# Mutational analysis of a minibinder against PqqD

The target is coenzyme PQQ synthesis protein D (PqqD) from Intrasporangiaceae.

Target sequence: MKVQRWEATDELLRDGEAAILIRGNVVRLTELSTVIYLLTDRAIDVRDLADQLESRFGVPTDDSTLRKTNDAVAELIRYGILRRA

Starting binder sequence: MKPYVIADPSPEDENDPFSYRASIIEFETAEELIDALVEQFGDDVKEFLLELAKNNPDEDLAEAVEEYLNQ

Here is the predicted structure of the unmutated complex.
């Protein structure tokens, strides 16, 4: 599955967190979801996204990087930040 | 525009970067949303709030932003 962010109207980035103005909504992103947002400027396969997250943050304890990445992507799609590409 | 929304995740384990989950907090008023952003981002939020008001047809939001910026 490939995903890509919607184009934001404005962004405020601070210390690994973000406020995003997108599709008329204000969304706050945390450290992990901020990096997902930055990496999805162009369409990216979720498996490749998981590899890049693992490179930056290491492996999750007691879970797979791919499963955690899929969970985060699903939430960001639900909140209108990402789309399936 | 409603609801006014911010994701406000809490970490389950501060030692695991993947323990953060995005969650959404809804606000009933524009003033509450602005207060939450100011608490998190401080004065850095002023330009973002101006852009929000320009790109949102909600008159209550625009008025709340203007009031904050004029204090």
């Amino acid at each position: 599955m490939k995903v890509q962010r919607w184009e934001a109207t404005d962004e405020l980035l601070r210390d690994g967190e973000a406020a995003i103005l997108i599709r008329g909504n204000v969304v706050r992103l945390t450290e992990l979801s901020t990096v997902i947002y930055l990496l999805t400027d162009r369409a990216i396969d979720v498996r490749d996204l998981a590899d890049q997250l693992e490179s930056r943050f290491g492996v999750p304890t007691d879970d797979s990087t791919l499963r955690k990445t899929n969970d985060a992507v699903a939430e960001l799609i639900r909140y209108g930040i990402l789309r399936r590409a | 525009m409603k609801p006014y929304v911010i994701a406000d995740p809490s970490p389950e384990d501060e030692n695991d970067p993947f323990s953060y989950r995005a969650s959404i907090i809804e606000f009933e008023t524009a003033e509450e949303l602005i207060d939450a952003l100011v608490e998190q981002f401080g004065d850095d939020v002023k330009e973002f709030l101006l852009e929000l008001a320009k790109n949102n047809p909600d008159e209550d939001l625009a008025e709340a932003v203007e009031e904050y910026l004029n204090q």

All structures and effects described here are computational predictions, and none has been measured experimentally.

## D8R/F18E

The variant D8R/F18E is predicted to destabilize the complex relative to the starting design, the initial baseline. In that design, Asp8 on the binder's first strand forms a salt bridge with target Arg28, while loop residue Phe18 nestles among target Leu32, Leu53, Phe57 and Pro60. The variant cannot be placed reliably. Charge repulsion and lost hydrophobic packing are both plausible causes.

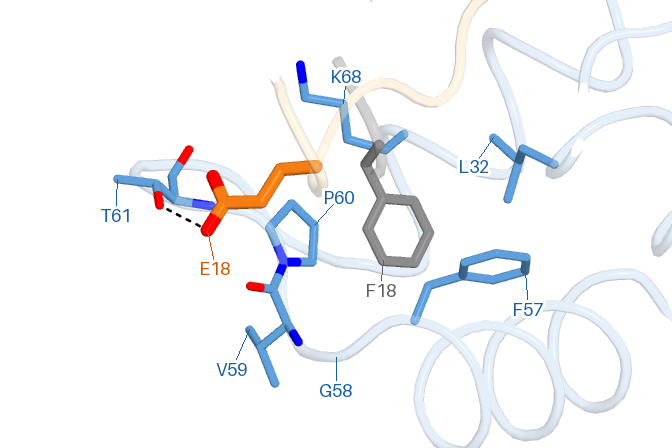
F18E, with the old side chain in gray, the new one in orange, and target residues including Leu32, Phe57 and Pro60 in blue. In every panel, a dashed line is a polar contact in that particular model; some don't hold up in repeat predictions, and the text doesn't count them.

## F18Q

On its own, F18Q is predicted to be harmful. The binder again lacks a well-defined position on the target. Glutamine is polar but uncharged, which suggests that removing the ring from this largely hydrophobic patch is costly even without adding a charge.

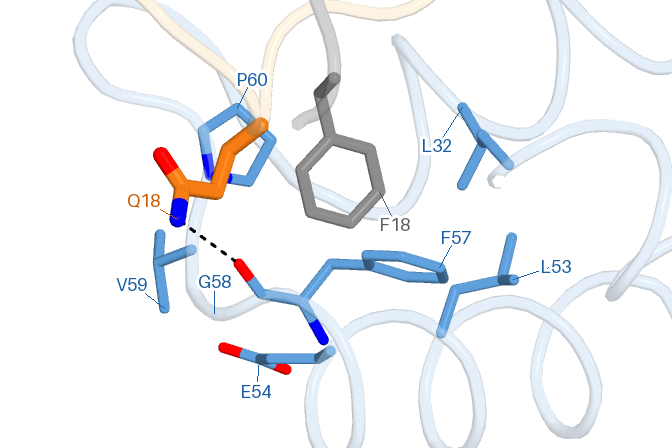
F18Q beside target Leu32, Leu53, Phe57 and Pro60.

## D16K/L37R

Together, D16K/L37R is predicted to destabilize the complex severely. Binder loop residue Asp16 only grazes target Pro60 and Thr61, as first-helix Leu37 does target Ala19 and Val26. No reliable arrangement emerges for the variant. Such light contacts hardly explain the loss, although arginine may suit the nonpolar surroundings of position 37 poorly.

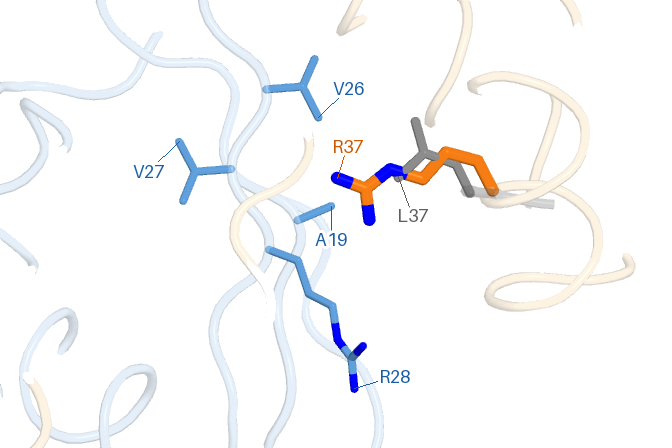
L37R near target Ala19, Val26 and Arg28, with the variant superimposed on the earlier design's pose.

## F48Y

A harmful effect is predicted for F48Y, in the binder's second helix. Phe48 lies across target strand residues including Leu12, Ala19, Ile20, Leu21 and Val26, whereas the tyrosine variant's placement is uncertain. This nonpolar surface probably accommodates a hydroxyl poorly. The starting design remains the baseline.

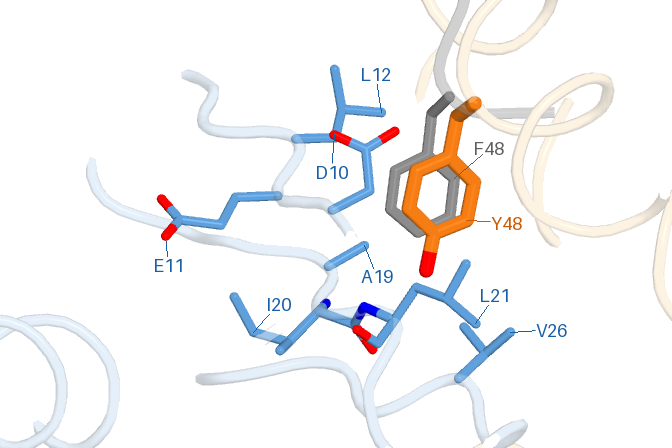
F48Y against target Leu12, Ala19, Leu21 and Val26.

## P9F

P9F, in the binder's first strand, is predicted to stabilize the complex and becomes the baseline. Proline only brushes target Arg28 and Thr30. Phenylalanine rests against target Val27, Leu29, Leu76 and Tyr79, while its backbone hydrogen-bonds to target Arg28, Thr30 and Ser33.

The gain likely combines hydrophobic burial with better strand pairing, since proline has no backbone NH to donate. Elsewhere, binder Ser10 and Asn55 reach target Thr30 and Leu21 respectively, and binder Gln40 loses its hydrogen bond to target Arg28.

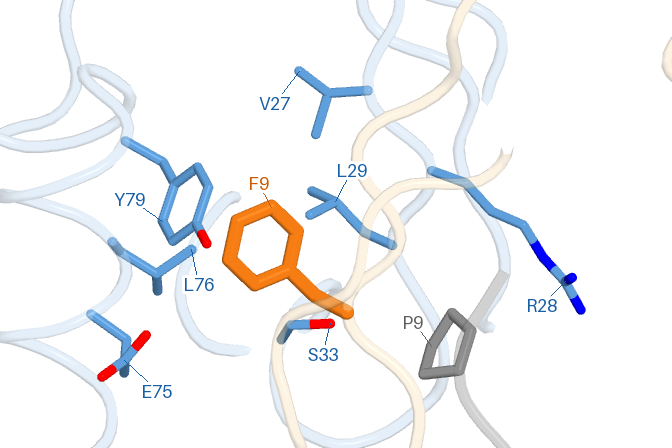
P9F among target Val27, Leu29, Leu76 and Tyr79, with the old binder superimposed on the new pose.

## F9V

At the same position, F9V is predicted to be harmful. Valine retains most of the backbone hydrogen bonding and touches target Leu29 and Ser33, but falls short of Val27, Leu76 and Tyr79. The large side chain therefore appears to contribute beyond simply replacing proline, and Phe9 stays.

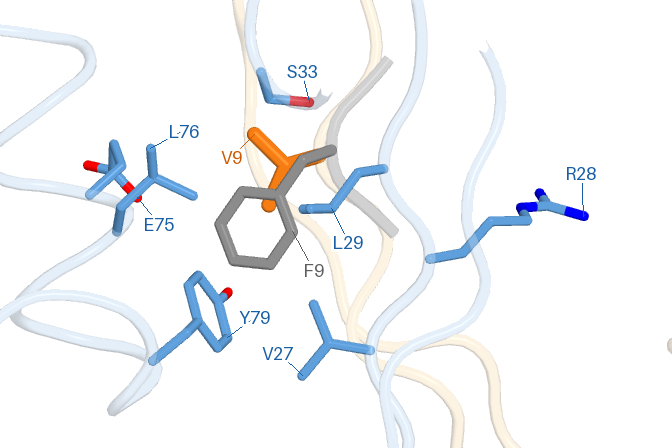
F9V with target Val27, Leu29, Ser33, Leu76 and Tyr79.

## D44W

The second-helix mutation D44W is predicted to be harmless, but brings no gain and is not kept. Tryptophan leans on target Arg14, with which aspartate forms a salt bridge. Packing may offset the lost charge pair, though contacts also shift elsewhere: binder Phe41 stops packing against that arginine, and binder Gln40 regains its hydrogen bond to target Arg28.

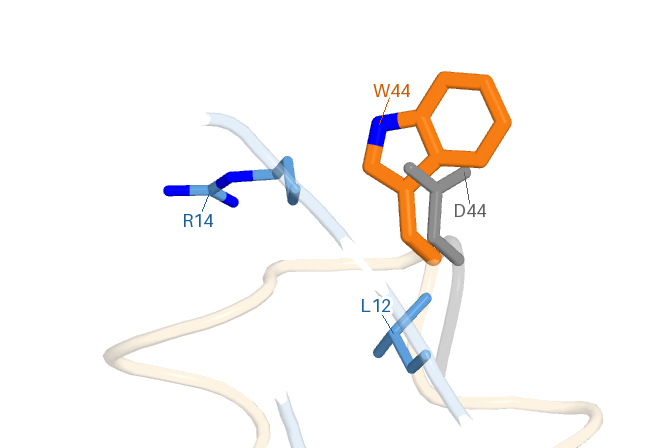
D44W next to target Leu12 and Arg14.

## N56F

N56F, in a binder loop, leaves predicted stability about the same and is set aside. Asparagine skims target Gly24, and phenylalanine finds no lasting partner, so the ring apparently adds nothing to the interface.

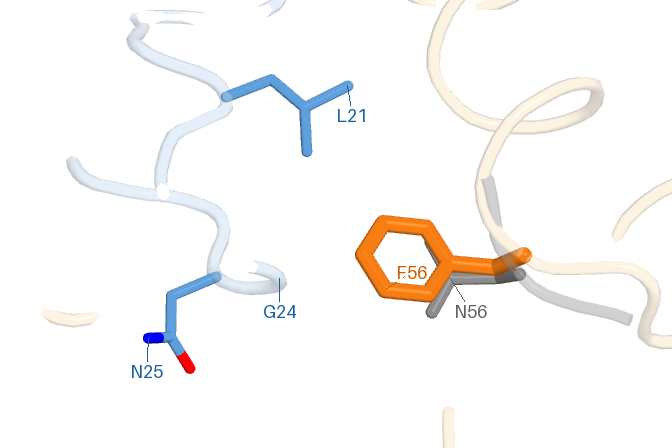
N56F near target Leu21, Gly24 and Asn25.

## E47Q

No appreciable change is predicted for E47Q in the binder's second helix. Both side chains make only marginal contact with target Asp10, suggesting that this charge matters little. The baseline keeps Glu47.

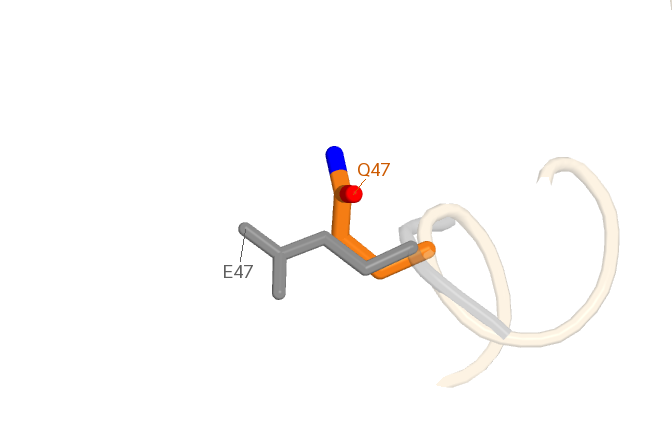
E47Q, with no target residue close enough to be drawn.

## A7L/Y20I

The pair A7L/Y20I is predicted to stabilize the complex greatly and is carried forward. On the binder's first strand, Leu7 preserves alanine's backbone pairing with target Val26 and Arg28 and its contact with Val27, while also reaching Asn25. On the second strand, Tyr20 touches target Ala72 and Glu75 and hydrogen-bonds to the Ala72 backbone, whereas Ile20 sits against target Leu32, Ser33 and Ala72.

Binder Asp16 gains a salt bridge to target Lys68, binder Ala22 a backbone hydrogen bond to target Glu75, and binder Leu37 firmer contact with target Val26. Binder Phe9 loses its backbone pairing with target Thr30. The aliphatic side chains may seat the binder better overall, but neither mutation can be credited separately.

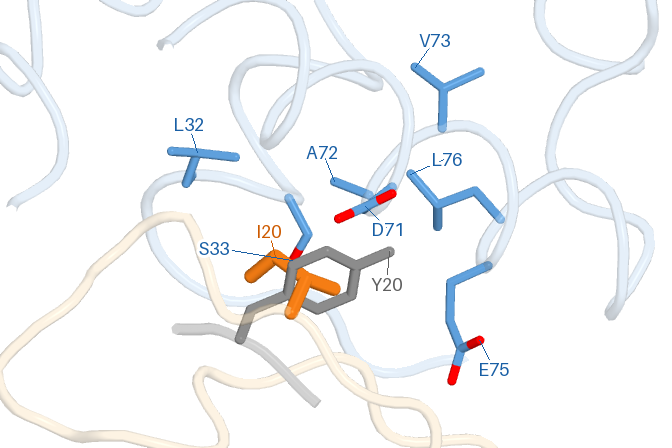
Y20I among target Leu32, Ser33, Ala72 and Glu75.

## L37F/E51A

L37F/E51A, which alters both binder helices, is predicted to be harmful. Phe37 adds target Ala19 to leucine's contact with Val26, and Ala51 touches target Asp10 as glutamate does. Binder Leu52, however, loses target Val26. The bulkier ring might disturb neighbouring packing, although the contribution of E51A is unresolved.

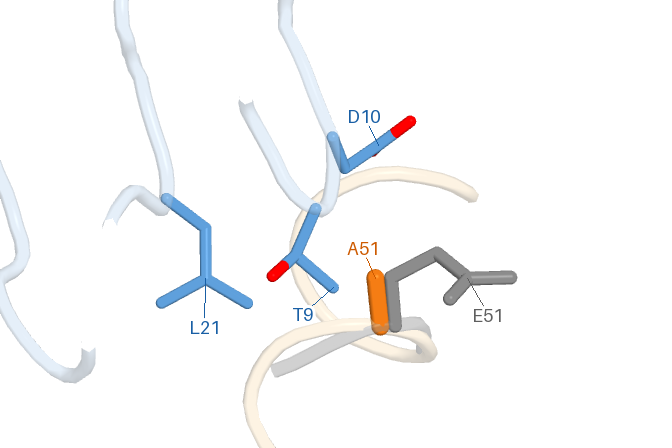
E51A beside target Thr9, Asp10 and Leu21.

## Q40S

In the binder's first helix, Q40S is predicted to be helpful and joins the baseline. Glutamine hydrogen-bonds to target Glu17 and Arg28 and lies along the latter, while serine keeps only the hydrogen bond to Arg28. Binder Asp44 now meets target Leu12, so the shorter side chain may let the helices settle more favourably.

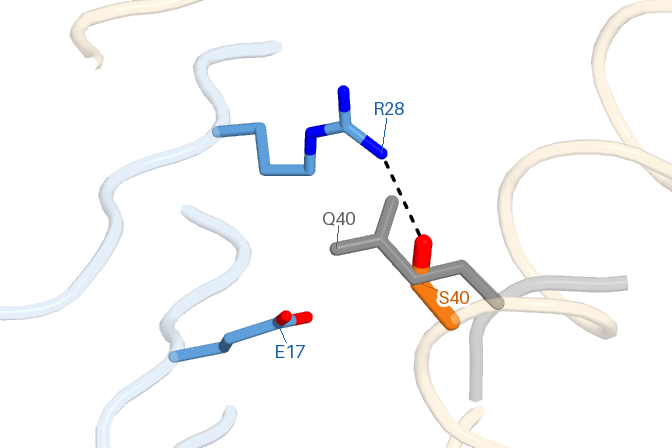
Q40S with target Glu17 and Arg28.

## K54E/N56T

Destabilization is predicted for K54E/N56T, in the binder's second helix and the following loop. Neither position has persistent contact with the target before or after mutation, so the contacts offer no explanation.

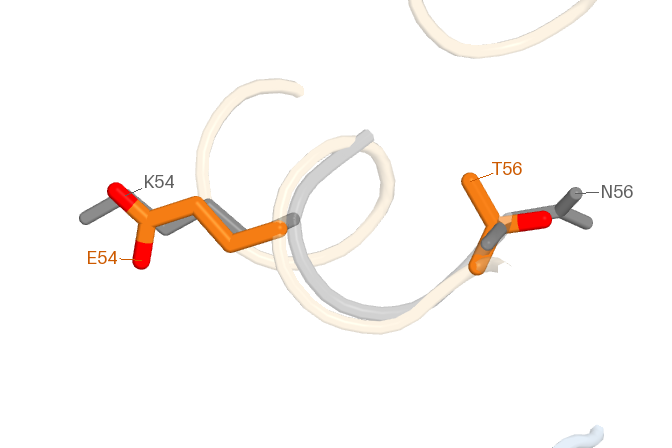
K54E/N56T, with no target residue near enough to appear.

## F18E

Made alone on the current baseline, F18E is predicted to be very harmful. Binder Phe18 contacts target Leu32, Leu53, Phe57, Pro60, Thr65 and Lys68, of which glutamate retains only Pro60. As with F18Q, the likely cause is a polar group replacing a ring in a hydrophobic pocket.

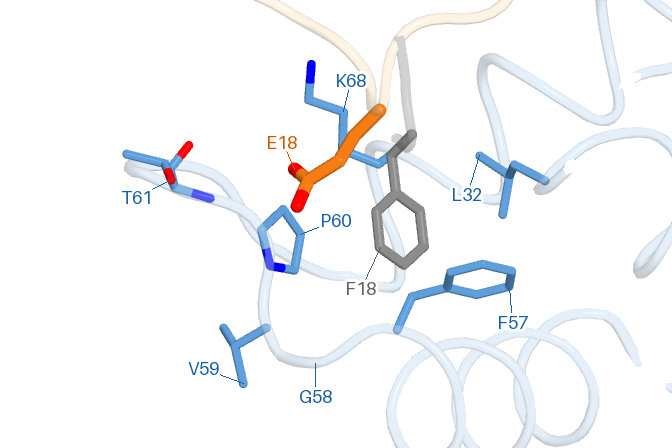
F18E near target Leu32, Phe57, Pro60 and Lys68.

## E51R/N56T

The combination E51R/N56T is predicted to destabilize the complex. Binder Arg51 maintains glutamate's contact with target Asp10 and adds a hydrogen bond to the backbone of target Thr9, while binder position 56 remains off the interface. These contacts do not account for the loss.

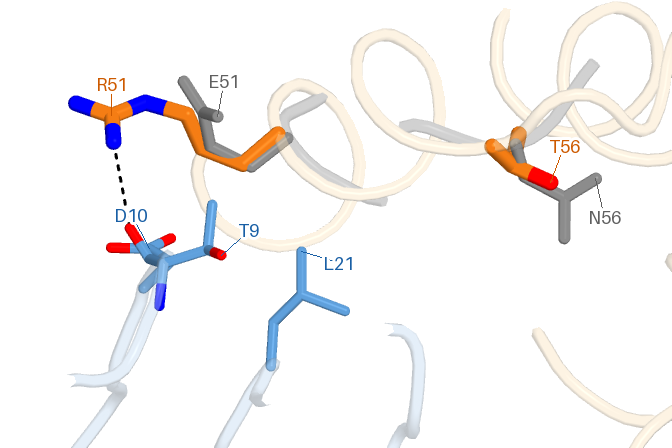
E51R/N56T with target Thr9, Asp10 and Leu21.

## D16R

Reversing a binder loop charge with D16R is predicted to be harmful. Aspartate's salt bridge to target Lys68 gives way to one between arginine and target Asp62. The bridges from binder Arg21 to target Glu75 and from binder Asp44 to target Arg14 also disappear. The new pairing, with some added packing elsewhere, seems insufficient to compensate.

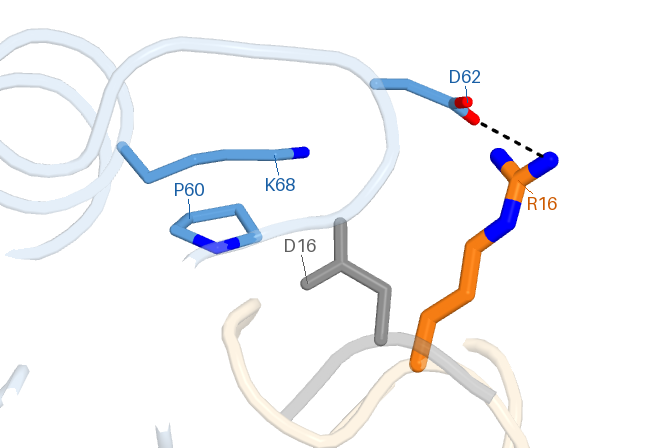
D16R near target Pro60, Asp62 and Lys68.

## F41K

F41K, in the binder's first helix, is predicted to destabilize the complex. Phenylalanine covers target Leu12, Arg14, Glu17, Ala18, Ala19 and Arg28. Lysine still lies against the leucine and alanines and forms a salt bridge with Glu17, but no longer packs against either arginine. Broad coverage by a flat ring appears more valuable here than a charge pair.

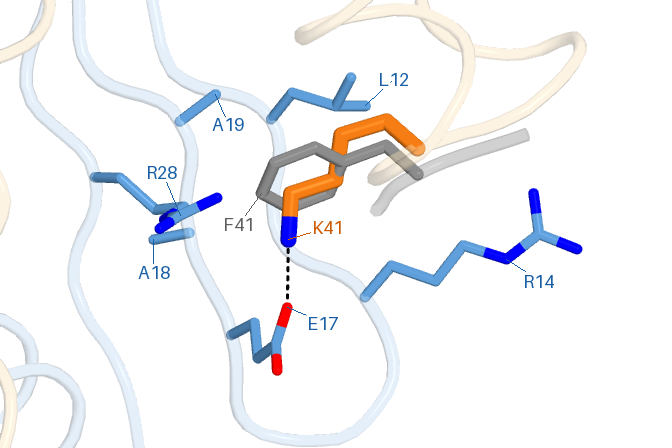
F41K among target Leu12, Arg14, Glu17 and Arg28.

## F41Y

For F41Y, the prediction is also harmful. Tyrosine gains a hydrogen bond to the backbone of target Ala19 but gives up packing against Glu17, Ala18 and Arg28, and binder Leu37 loses target Val26. Accommodating the hydroxyl may shift the ring away from its best fit.

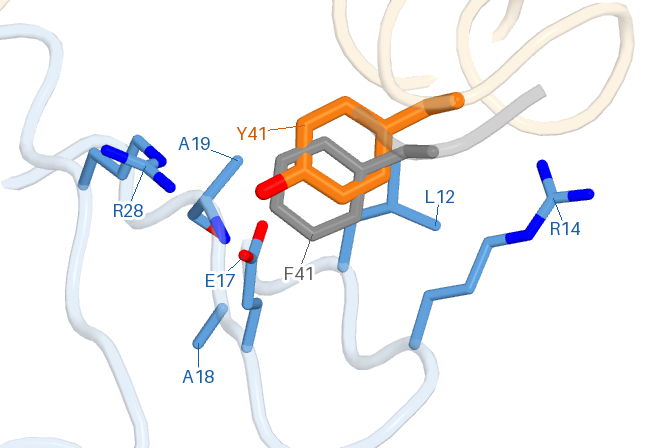
F41Y with target Leu12, Arg14, Ala19 and Arg28.

## E51R

By itself, E51R in the binder's second helix is predicted to be harmless, and the baseline is unchanged. Arginine, like glutamate, rests against target Asp10. The comparison points to N56T as the liability in E51R/N56T, and perhaps in K54E/N56T. Since phenylalanine is tolerated at position 56 on an earlier baseline, threonine's β-branching may be what disturbs this loop.

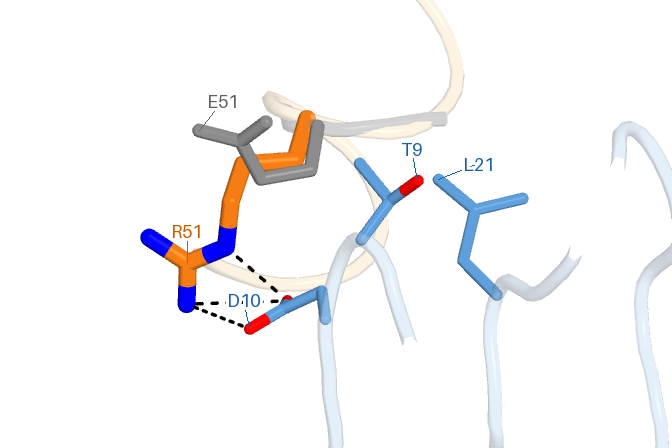
E51R beside target Thr9, Asp10 and Leu21.

## A7L/P9F/Y20I/Q40S

The best design carries A7L/P9F/Y20I/Q40S. Its interface is modelled with confidence, and the complex is predicted to be far more stable than the starting one.

Final binder sequence: MKPYVILDFSPEDENDPFSIRASIIEFETAEELIDALVESFGDDVKEFLLELAKNNPDEDLAEAVEEYLNQ

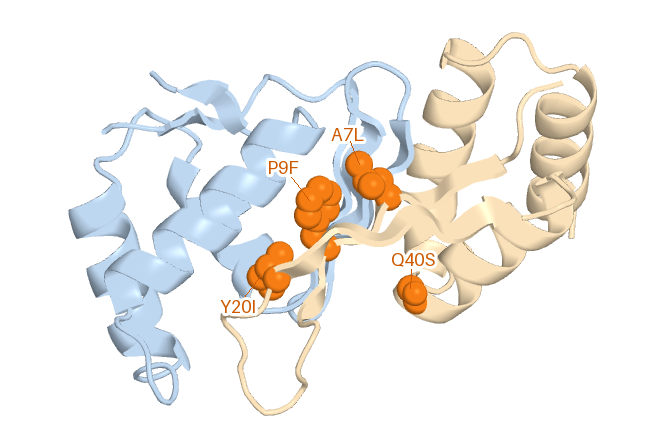
The final complex, with the target in pale blue, the binder in pale orange and the side chains changed by A7L/P9F/Y20I/Q40S as orange spheres.

The predictions favour a binder whose first strand pairs with the backbone of target Val26 and Arg28. Binder position 9 does best with a large hydrophobic ring reaching target Leu29, Leu76 and Tyr79, rather than proline or valine. Aliphatic side chains at binder positions 7 and 20 are favoured as a pair.

Phenylalanine is also preferred at binder position 18, in the pocket around target Leu32 and Phe57, and at positions 41 and 48, over the strand surface around target Leu12 and Ala19. Polar or charged replacements are best avoided at these anchors, including even tyrosine at 41 and 48.

Around them, the predictions favour a small hydrogen-bonding serine at binder position 40 and an aspartate at 16, facing target Lys68. Leucine is the safer choice at binder position 37, although its replacements appear only in double mutants. Binder positions 44, 47 and 51 tolerate the single substitutions examined without benefit, while threonine at 56 is probably best avoided.